Changing a minibinder against a TlpA family disulfide reductase

The target is a TlpA family protein disulfide reductase from Thalassolituus sp., possibly a single domain of the full protein. Its sequence is: MKRLILLCLILLTPHTQAEEFTLLNGGSLAFAPEHPGQPTVLIFWASWCGYCMKEIPHLKEAQARYPGLRWLGVNVNKVAEDGNRTVTERGITWPSIADPDLTLTDRFGIRGTPGLIVLASDGETLFRGRRTNTAFHQALQDASQ

The site takes in the target's W48, C49 and G50, a loop carrying V76 and K78, an acidic stretch around D101 and D106, and the loop from G109 to P114, with R130 nearby. Every structure and binding outcome here comes from prediction, and nothing has been measured.

The binder has 63 residues and meets the site mainly through its first helix. It starts as: QPFDFFNQQDPSFNPDGDPEEIFEFQYQYFFGRRRRGEMTPQDEENYRRFLEYMREQYGLEPQ

Predicted starting complex, target first:
Amino acid sequence: MKRLILLCLILLTPHTQAEEFTLLNGGSLAFAPEHPGQPTVLIFWASWCGYCMKEIPHLKEAQARYPGLRWLGVNVNKVAEDGNRTVTERGITWPSIADPDLTLTDRFGIRGTPGLIVLASDGETLFRGRRTNTAFHQALQDASQ
Amino acid sequence: QPFDFFNQQDPSFNPDGDPEEIFEFQYQYFFGRRRRGEMTPQDEENYRRFLEYMREQYGLEPQ
């Protein structure tokens, strides 16, 4: 007689595995929303995004204040060269995933740029918005505890 | 859930945004979904309405 115990073990193994993404400057990053011991700040942006450019100085200040968080861009430019030029010209200090097909952007429900998400280390969304407002800064403080 | 540009309750709705930036993002959004095989019949209809709106209101068209 065959036992059905194996069915229960399958239900006990839900685990989000990291997926490989190309970085904007070349190279790769294994990314998942969960990152044990380190909360994440996701910044969805493009070189053609005027509001993104206005937020960059504020995001750099926030990064300097909370350097222990995982600061990660998601760049939606079709051509990586345009994104990389903006990184240089604007002095962007965080690495960016290249997301020209909006695969990661769509998964996070971002329907326009800028998009800002703060994730707890277990992948729970602590903040979602478009501006470095008071709620964004509160989420950075909460994540840093 | 299908994206609808004309739904004012959608969190991505941005009536004060730059039309060219909106067009660039939305075009890439639908292009990406089509490449991934994720376009639904409702997505195709929403895309068609979006293109018609942007052309009529701003003279913007896919390249």
């Amino acid at each position: 007689m065959k036992r059905l115990i194996l069915l229960c073990l399958i239900l006990l193994t839900p685990h989000t595995q990291a997926e490989e993404f190309t970085l904007l400057n070349g190279g790769s990053l294994a990314f998942a929303p969960e990152h044990p011991g380190q909360p994440t700040v996701l910044i969805f942006w493009a070189s053609w995004c005027g509001y993104c450019m206005k937020e960059i100085p504020h995001l750099k200040e926030a990064q300097a204040r909370y350097p222990g968080l995982r600061w990660l861009g998601v760049n939606v430019n079709k051509v990586a060269e345009d994104g990389n030029r903006t990184v240089t010209e604007r002095g962007i200090t965080w690495p960016s995933i290249a997301d020209p097909d909006l695969t990661l952007t769509d998964r996070f429900g971002i329907r326009g740029t800028p998009g800002l998400i703060v994730l707890a280390s277990d992948g729970e969304t602590l903040f979602r918005g478009r501006r470095t407002n008071t709620a964004f800064h509160q989420a950075l403080q909460d994540a840093s505890q | 859930q299908p994206f609808d540009f004309f739904n004012q309750q959608d969190p991505s709705f941005n009536p004060d945004g730059d039309p060219e930036e909106i067009f660039e993002f939305q075009y890439q959004y639908f292009f990406g979904r089509r490449r991934r095989g994720e376009m639904t019949p409702q997505d195709e209809e929403n895309y068609r309405r979006f293109l018609e709106y942007m052309r009529e209101q701003y003279g913007l068209e896919p390249q």

Each mutant is made from the best design so far and compared with it, beginning with this starting design.

The first mutant is N14D, at a binder loop position with no steady contact. Here's what N14D does to this binder: it leaves predicted affinity about unchanged. The pose shifts, and D14 hydrogen bonds to the backbone of target G50 and Y51. Neighboring loop residues gain contacts too, but binder E21 loses target C49 and G50, and binder E24 loses target W48. Gains and losses seem to cancel, and the mutation is not kept.

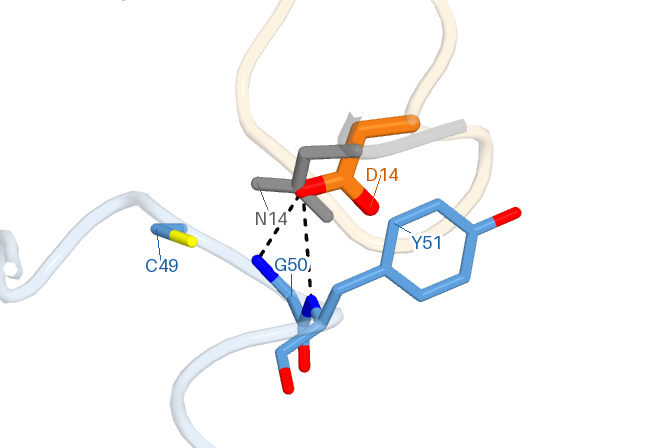
N14D near target C49, G50 and Y51, with the old binder laid onto the new pose, the old side chain gray, the new one orange and target residues blue. These views use one predicted model apiece and draw its polar contacts as dashes; the text counts only contacts that most of the models share.

Next come D10F, F25L and Q26D together. Binder D10 only grazes target R111, while Q26 hydrogen bonds to that residue's backbone. F25, in the first helix, lies against target W48, L102, T105 and R111 through T113. The trio appears highly detrimental to predicted binding, and the binder can no longer be placed reliably. Leucine may be too small to fill the ring's place, but the mutations cannot be judged separately.

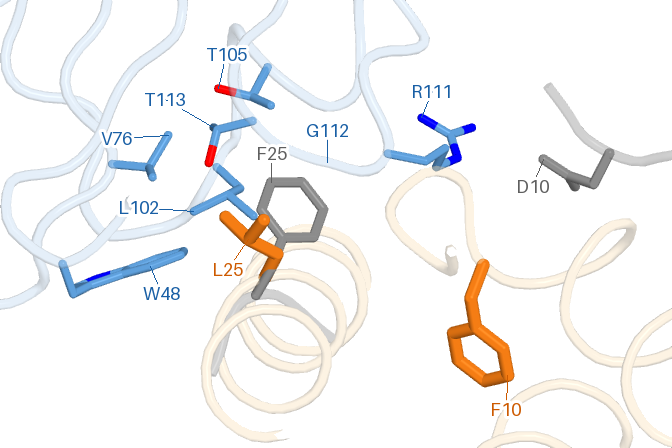
F25L and D10F laid onto the earlier pose, with target residues including W48, L102 and R111.

Q28V replaces a helix glutamine that hydrogen bonds to the backbone of target V76 and P100 and rests against K78 and L102. The change hurts predicted binding badly, leaving no dependable pose. Valine is shorter, has no polar side-chain atoms and suits helices less well, so it probably cannot stand in for an amide that reaches the target's backbone.

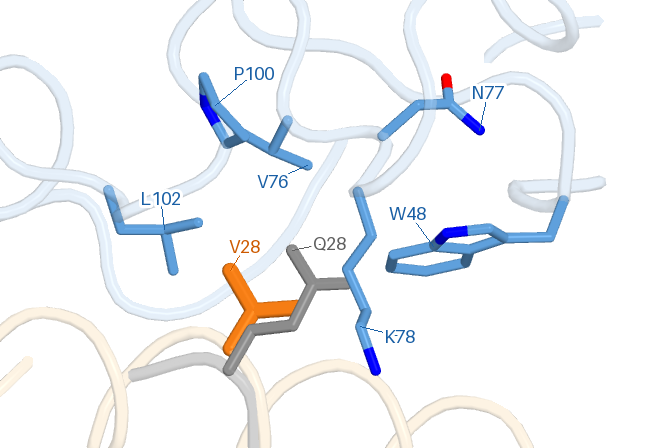
Q28V laid onto the earlier pose, near target V76, K78, P100 and L102.

The next mutant pairs S12F with R36K. The binder's loop residue S12 touches target R111. Its helix residue R36 forms a salt bridge with target D106, hydrogen bonds to the backbone of D101 and leans on T103. Predicted binding deteriorates sharply versus the best design so far. With no trustworthy pose to inspect, either the added bulk or the loss of arginine's branched tip could be responsible.

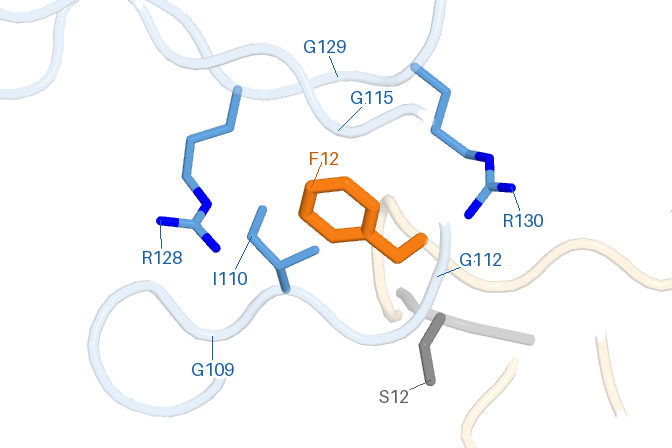
S12F beside target I110, G112, R128 and R130.

Now R36K is combined with E24L and Y29W. In the binder's helix, E24 touches target W48, and Y29 lies against target D106 and R111. This set lowers predicted affinity, and the pose is uncertain. Lysine keeps arginine's charge but offers fewer hydrogen-bonding arrangements. That could matter in both mutants containing R36K, though neither isolates it.

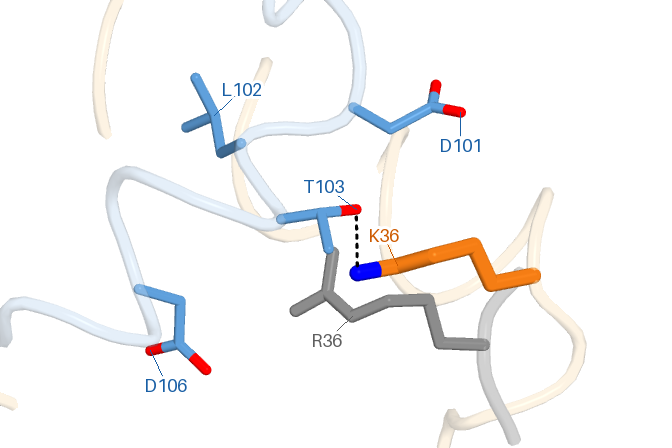
R36K beside target D101, L102, T103 and D106.

F3H and E21M follow. Binder F3, near the N-terminus, rests on target R111, while E21 touches target W48 and C49 and hydrogen bonds to the backbone of G50. The pair appears very damaging to predicted binding, with no settled placement. Methionine cannot reproduce glutamate's hydrogen bond, and histidine offers arginine a smaller, more polar ring. Either may contribute.

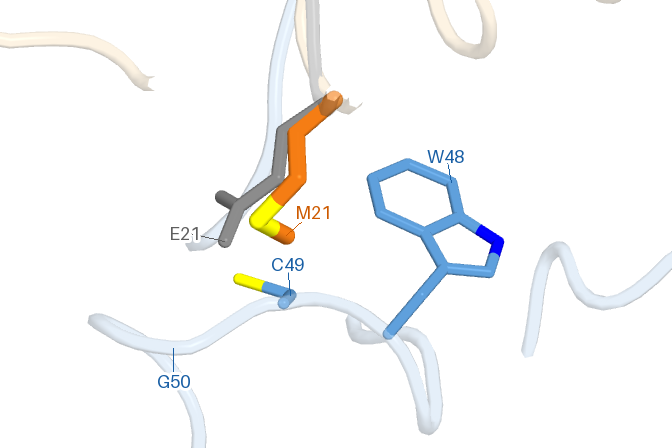
E21M laid onto the earlier pose, near target W48, C49 and G50.

Y29E alone replaces the binder ring that lies against target D106 and R111. The change hurts predicted binding severely, and no reliable complex emerges. Glutamate might seem a good partner for R111, but it gives up the ring's packing and brings negative charge close to D106. A charged partner on one side apparently isn't enough.

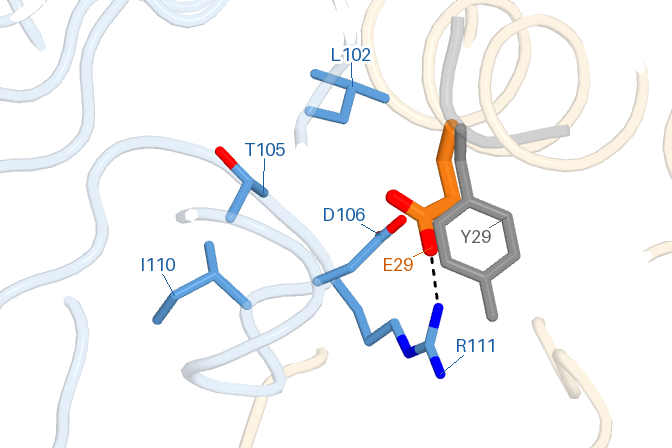
Y29E among target L102, T105, D106, I110 and R111.

R36W exchanges the binder arginine that engages target D101, T103 and D106 for a large aromatic residue. Modelled binding falls far below that of the best design so far, and the pose becomes doubtful. Tryptophan cannot form the salt bridge, which suggests that bulk is no substitute for arginine's charge and hydrogen bonds on this acidic patch.

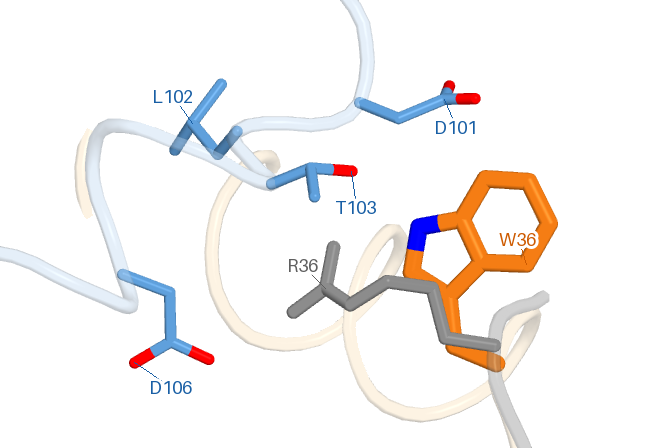
R36W laid onto the earlier pose, near target D101, T103 and D106.

S12F and N14D are now tried together, replacing the binder serine that touches target R111 and the asparagine that has no steady partner. Here's what the pair does: it raises predicted affinity. F12 spreads across target I110, R111, G112, R128 and R130, and its backbone hydrogen bonds to R130. D14 forms a salt bridge with the same arginine.

Since N14D alone made little difference, the ring probably supplies much of the gain by covering surface that serine could not reach, perhaps with help from D14. This also makes R36K the likelier culprit in the earlier S12F mutant. Both mutations are carried forward in the new best design so far.

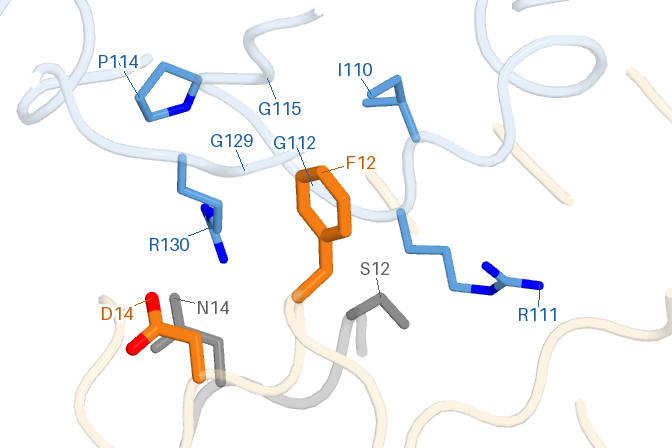
S12F and N14D with target residues including I110, R111, G112 and R130.

E24K reverses the charge of a binder helix residue that touches target W48. It appears beneficial to predicted binding and is carried forward. K24 touches the same tryptophan, so the contacts don't explain the gain. Lysine may interact more favorably with the aromatic ring, or ease repulsion from the binder's own E21.

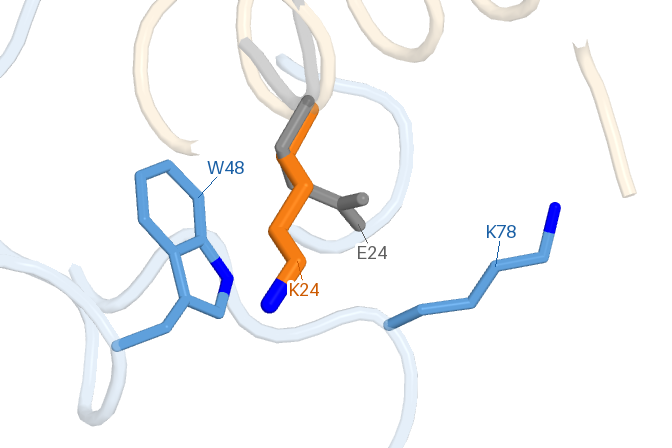
E24K near target W48 and K78.

R36G removes the binder side chain that reaches target D101, T103 and D106. The change hurts predicted binding greatly, and the binder finds no convincing position. Glycine cannot make the salt bridge and may also loosen the helix. Together with the lysine and tryptophan mutants, this points to a need for arginine itself.

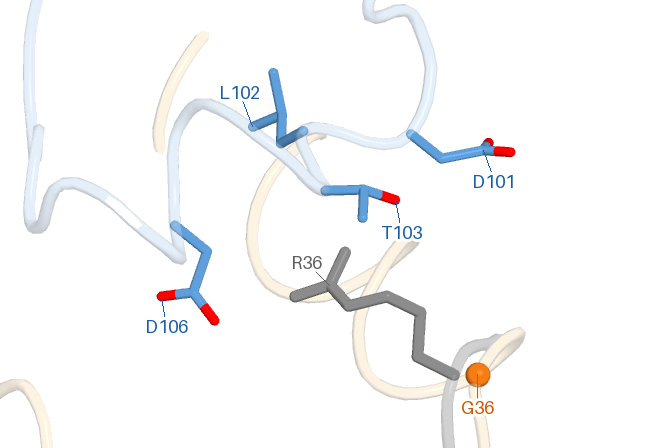
R36G beside target D101, L102, T103 and D106.

Q57K alters a residue in the binder's second helix with no lasting target contact. Predicted binding holds about steady versus the best design so far. K57 also stays clear of the target, which probably explains the small effect. Elsewhere, binder Y29 gains a hydrogen bond to target D106, and binder R35 loses its packing against D101. The mutation is not kept.

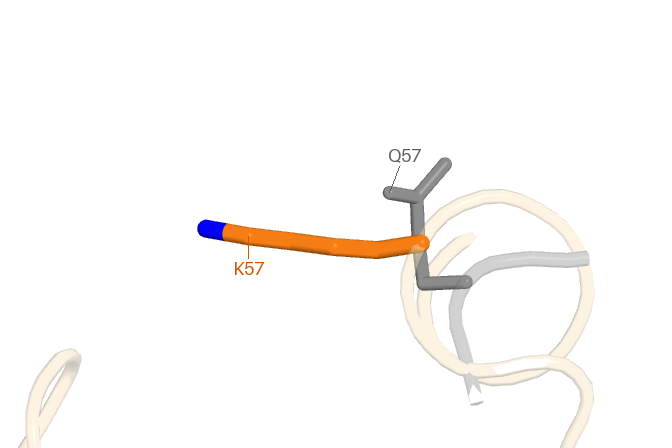
Q57K, with no target residue close enough to be drawn.

The next mutant combines D4N, Q26V and F31L. Binder D4 has no steady partner, Q26 hydrogen bonds to the backbone of target R111, and F31 only brushes target K78. Together they raise predicted affinity, and all three are carried forward. None of the new residues holds a steady contact, and binder D14 loses its salt bridge with target R130. Binder Y29 gains a hydrogen bond to target D106, but it did so with Q57K too, without benefit. The contacts leave this gain unexplained, and no single mutation can be credited.

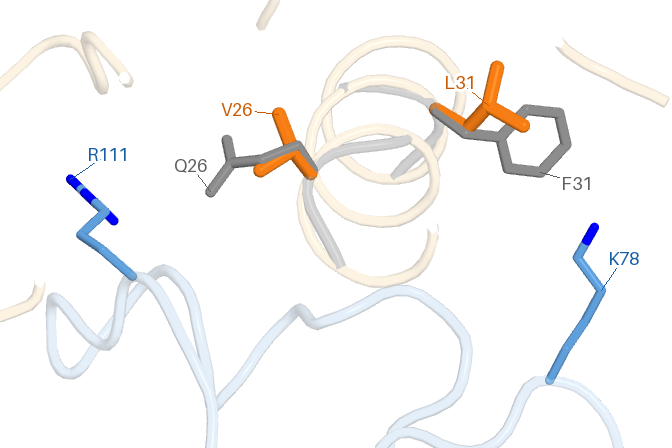
Q26V and F31L with target K78 and R111.

E21N, K24I and F25D change the binder residues that surround target W48. E21 also bonds to the backbone of target G50, and F25 extends to L102 and the R111 loop. The combination appears strongly detrimental to predicted binding and yields no credible pose. Putting a small charged residue into F25's closely packed position is a plausible cause, although the other mutations may add to it.

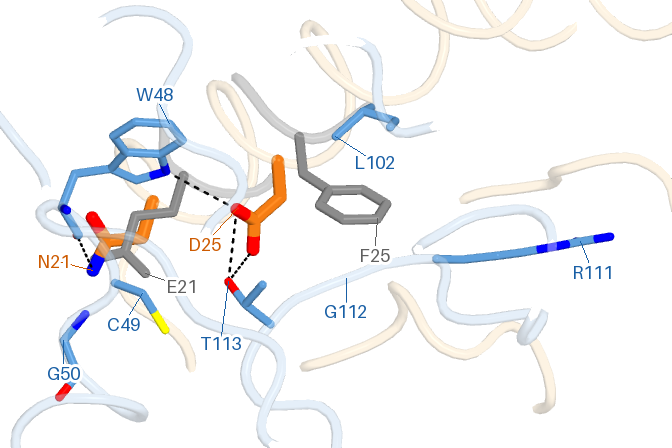
F25D and E21N among target residues including W48, G50, L102 and R111.

F12D, Q28N and R49F come next. Binder F12 now covers target I110 through G112, G115 and R128 through R130. Q28 bonds to the backbone of target V76 and P100, and R49, in the binder's second helix, has no regular contact. These changes hurt predicted binding heavily, leaving the placement unresolved. Aspartate gives up the ring's surface, and asparagine may be too short for glutamine's hydrogen bonds, but the blame cannot be divided.

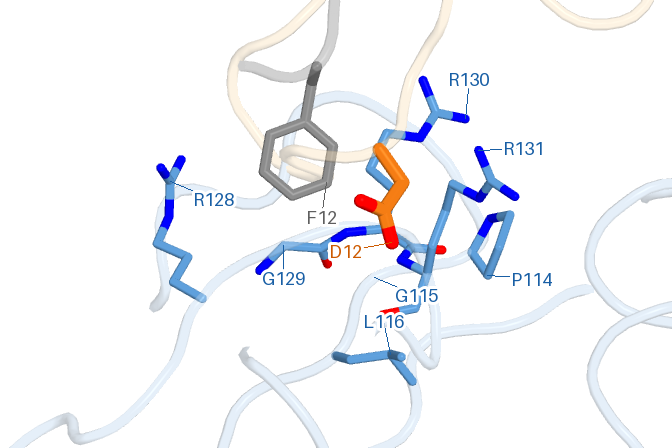
F12D laid onto the earlier pose, near target G115, R128, G129 and R130.

F25Q with R36K alters both the binder ring between target W48 and L102 and the arginine paired with target D106. Modelled binding deteriorates steeply versus the best design so far, and no pose is well supported. Glutamine is polar and lacks a broad flat face, while lysine may again be an imperfect arginine. Either could account for the loss.

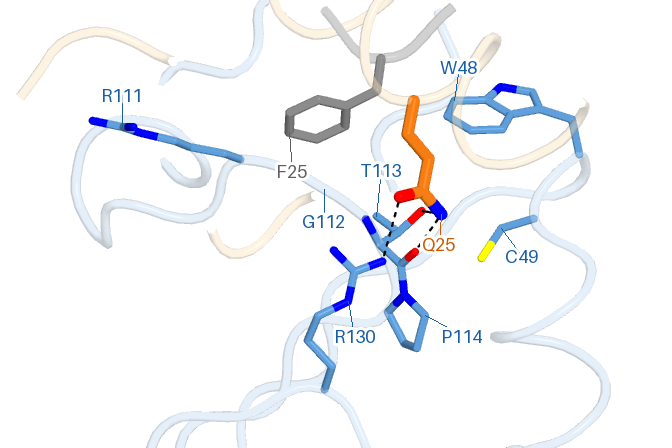
F25Q among target residues including W48, R111, G112 and T113.

F12Y is paired with R33M. Binder F12 lies between the target's R111 loop and R130, and R33, in the first helix, forms a salt bridge with target D106. Here's what these mutations do: they lower predicted affinity by a wide margin, with no reliable pose. Methionine cannot make the salt bridge, and tyrosine's hydroxyl may crowd a snug site. Which matters more is unknown.

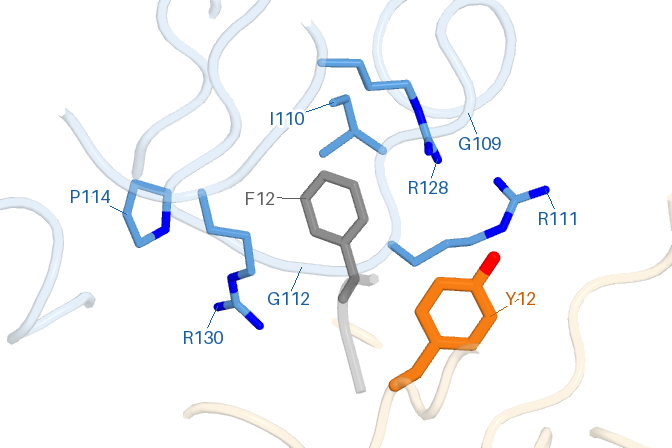
F12Y laid onto the earlier pose, near target I110, G112, R128 and R130.

The best design overall carries D4N, S12F, N14D, E24K, Q26V and F31L. It is predicted to bind far better than the start, with a confidently modelled interface. Its sequence is: QPFNFFNQQDPFFDPDGDPEEIFKFVYQYFLGRRRRGEMTPQDEENYRRFLEYMREQYGLEPQ

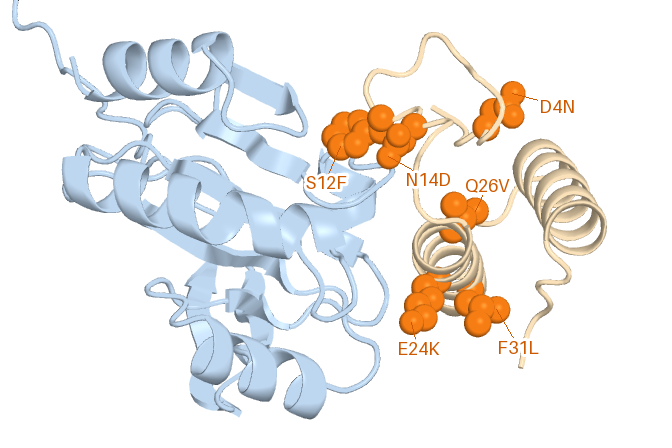
The whole final complex, with the target pale blue, the binder pale orange and side chains that differ from the start as orange spheres.

The predictions favor a binder that lays aromatic rings around the target's R111 loop: F12 toward R130, F25 toward W48 and L102, and Y29 between R111 and D106, with F3 also against R111. They favor polar side chains that reach the target's backbone, namely Q28 for V76 and P100, and E21 for G50. Beside target W48, binder position 24 does better with lysine than glutamate. The acidic patch at target D101 and D106 is met by binder R33, R35 and R36, with the strongest evidence for arginine at 36.

The clearest things to avoid, according to single mutations, are valine at binder position 28, glutamate at 29, and tryptophan or glycine at 36. Replacing F3, F12, E21, F25 or R33, or putting lysine at 36, also looks risky, though those changes were only tried in combination. Binder positions 4, 26, 31 and 57 seem more forgiving, and the predictions do not require the hydrogen bond from Q26 or the salt bridge from D14.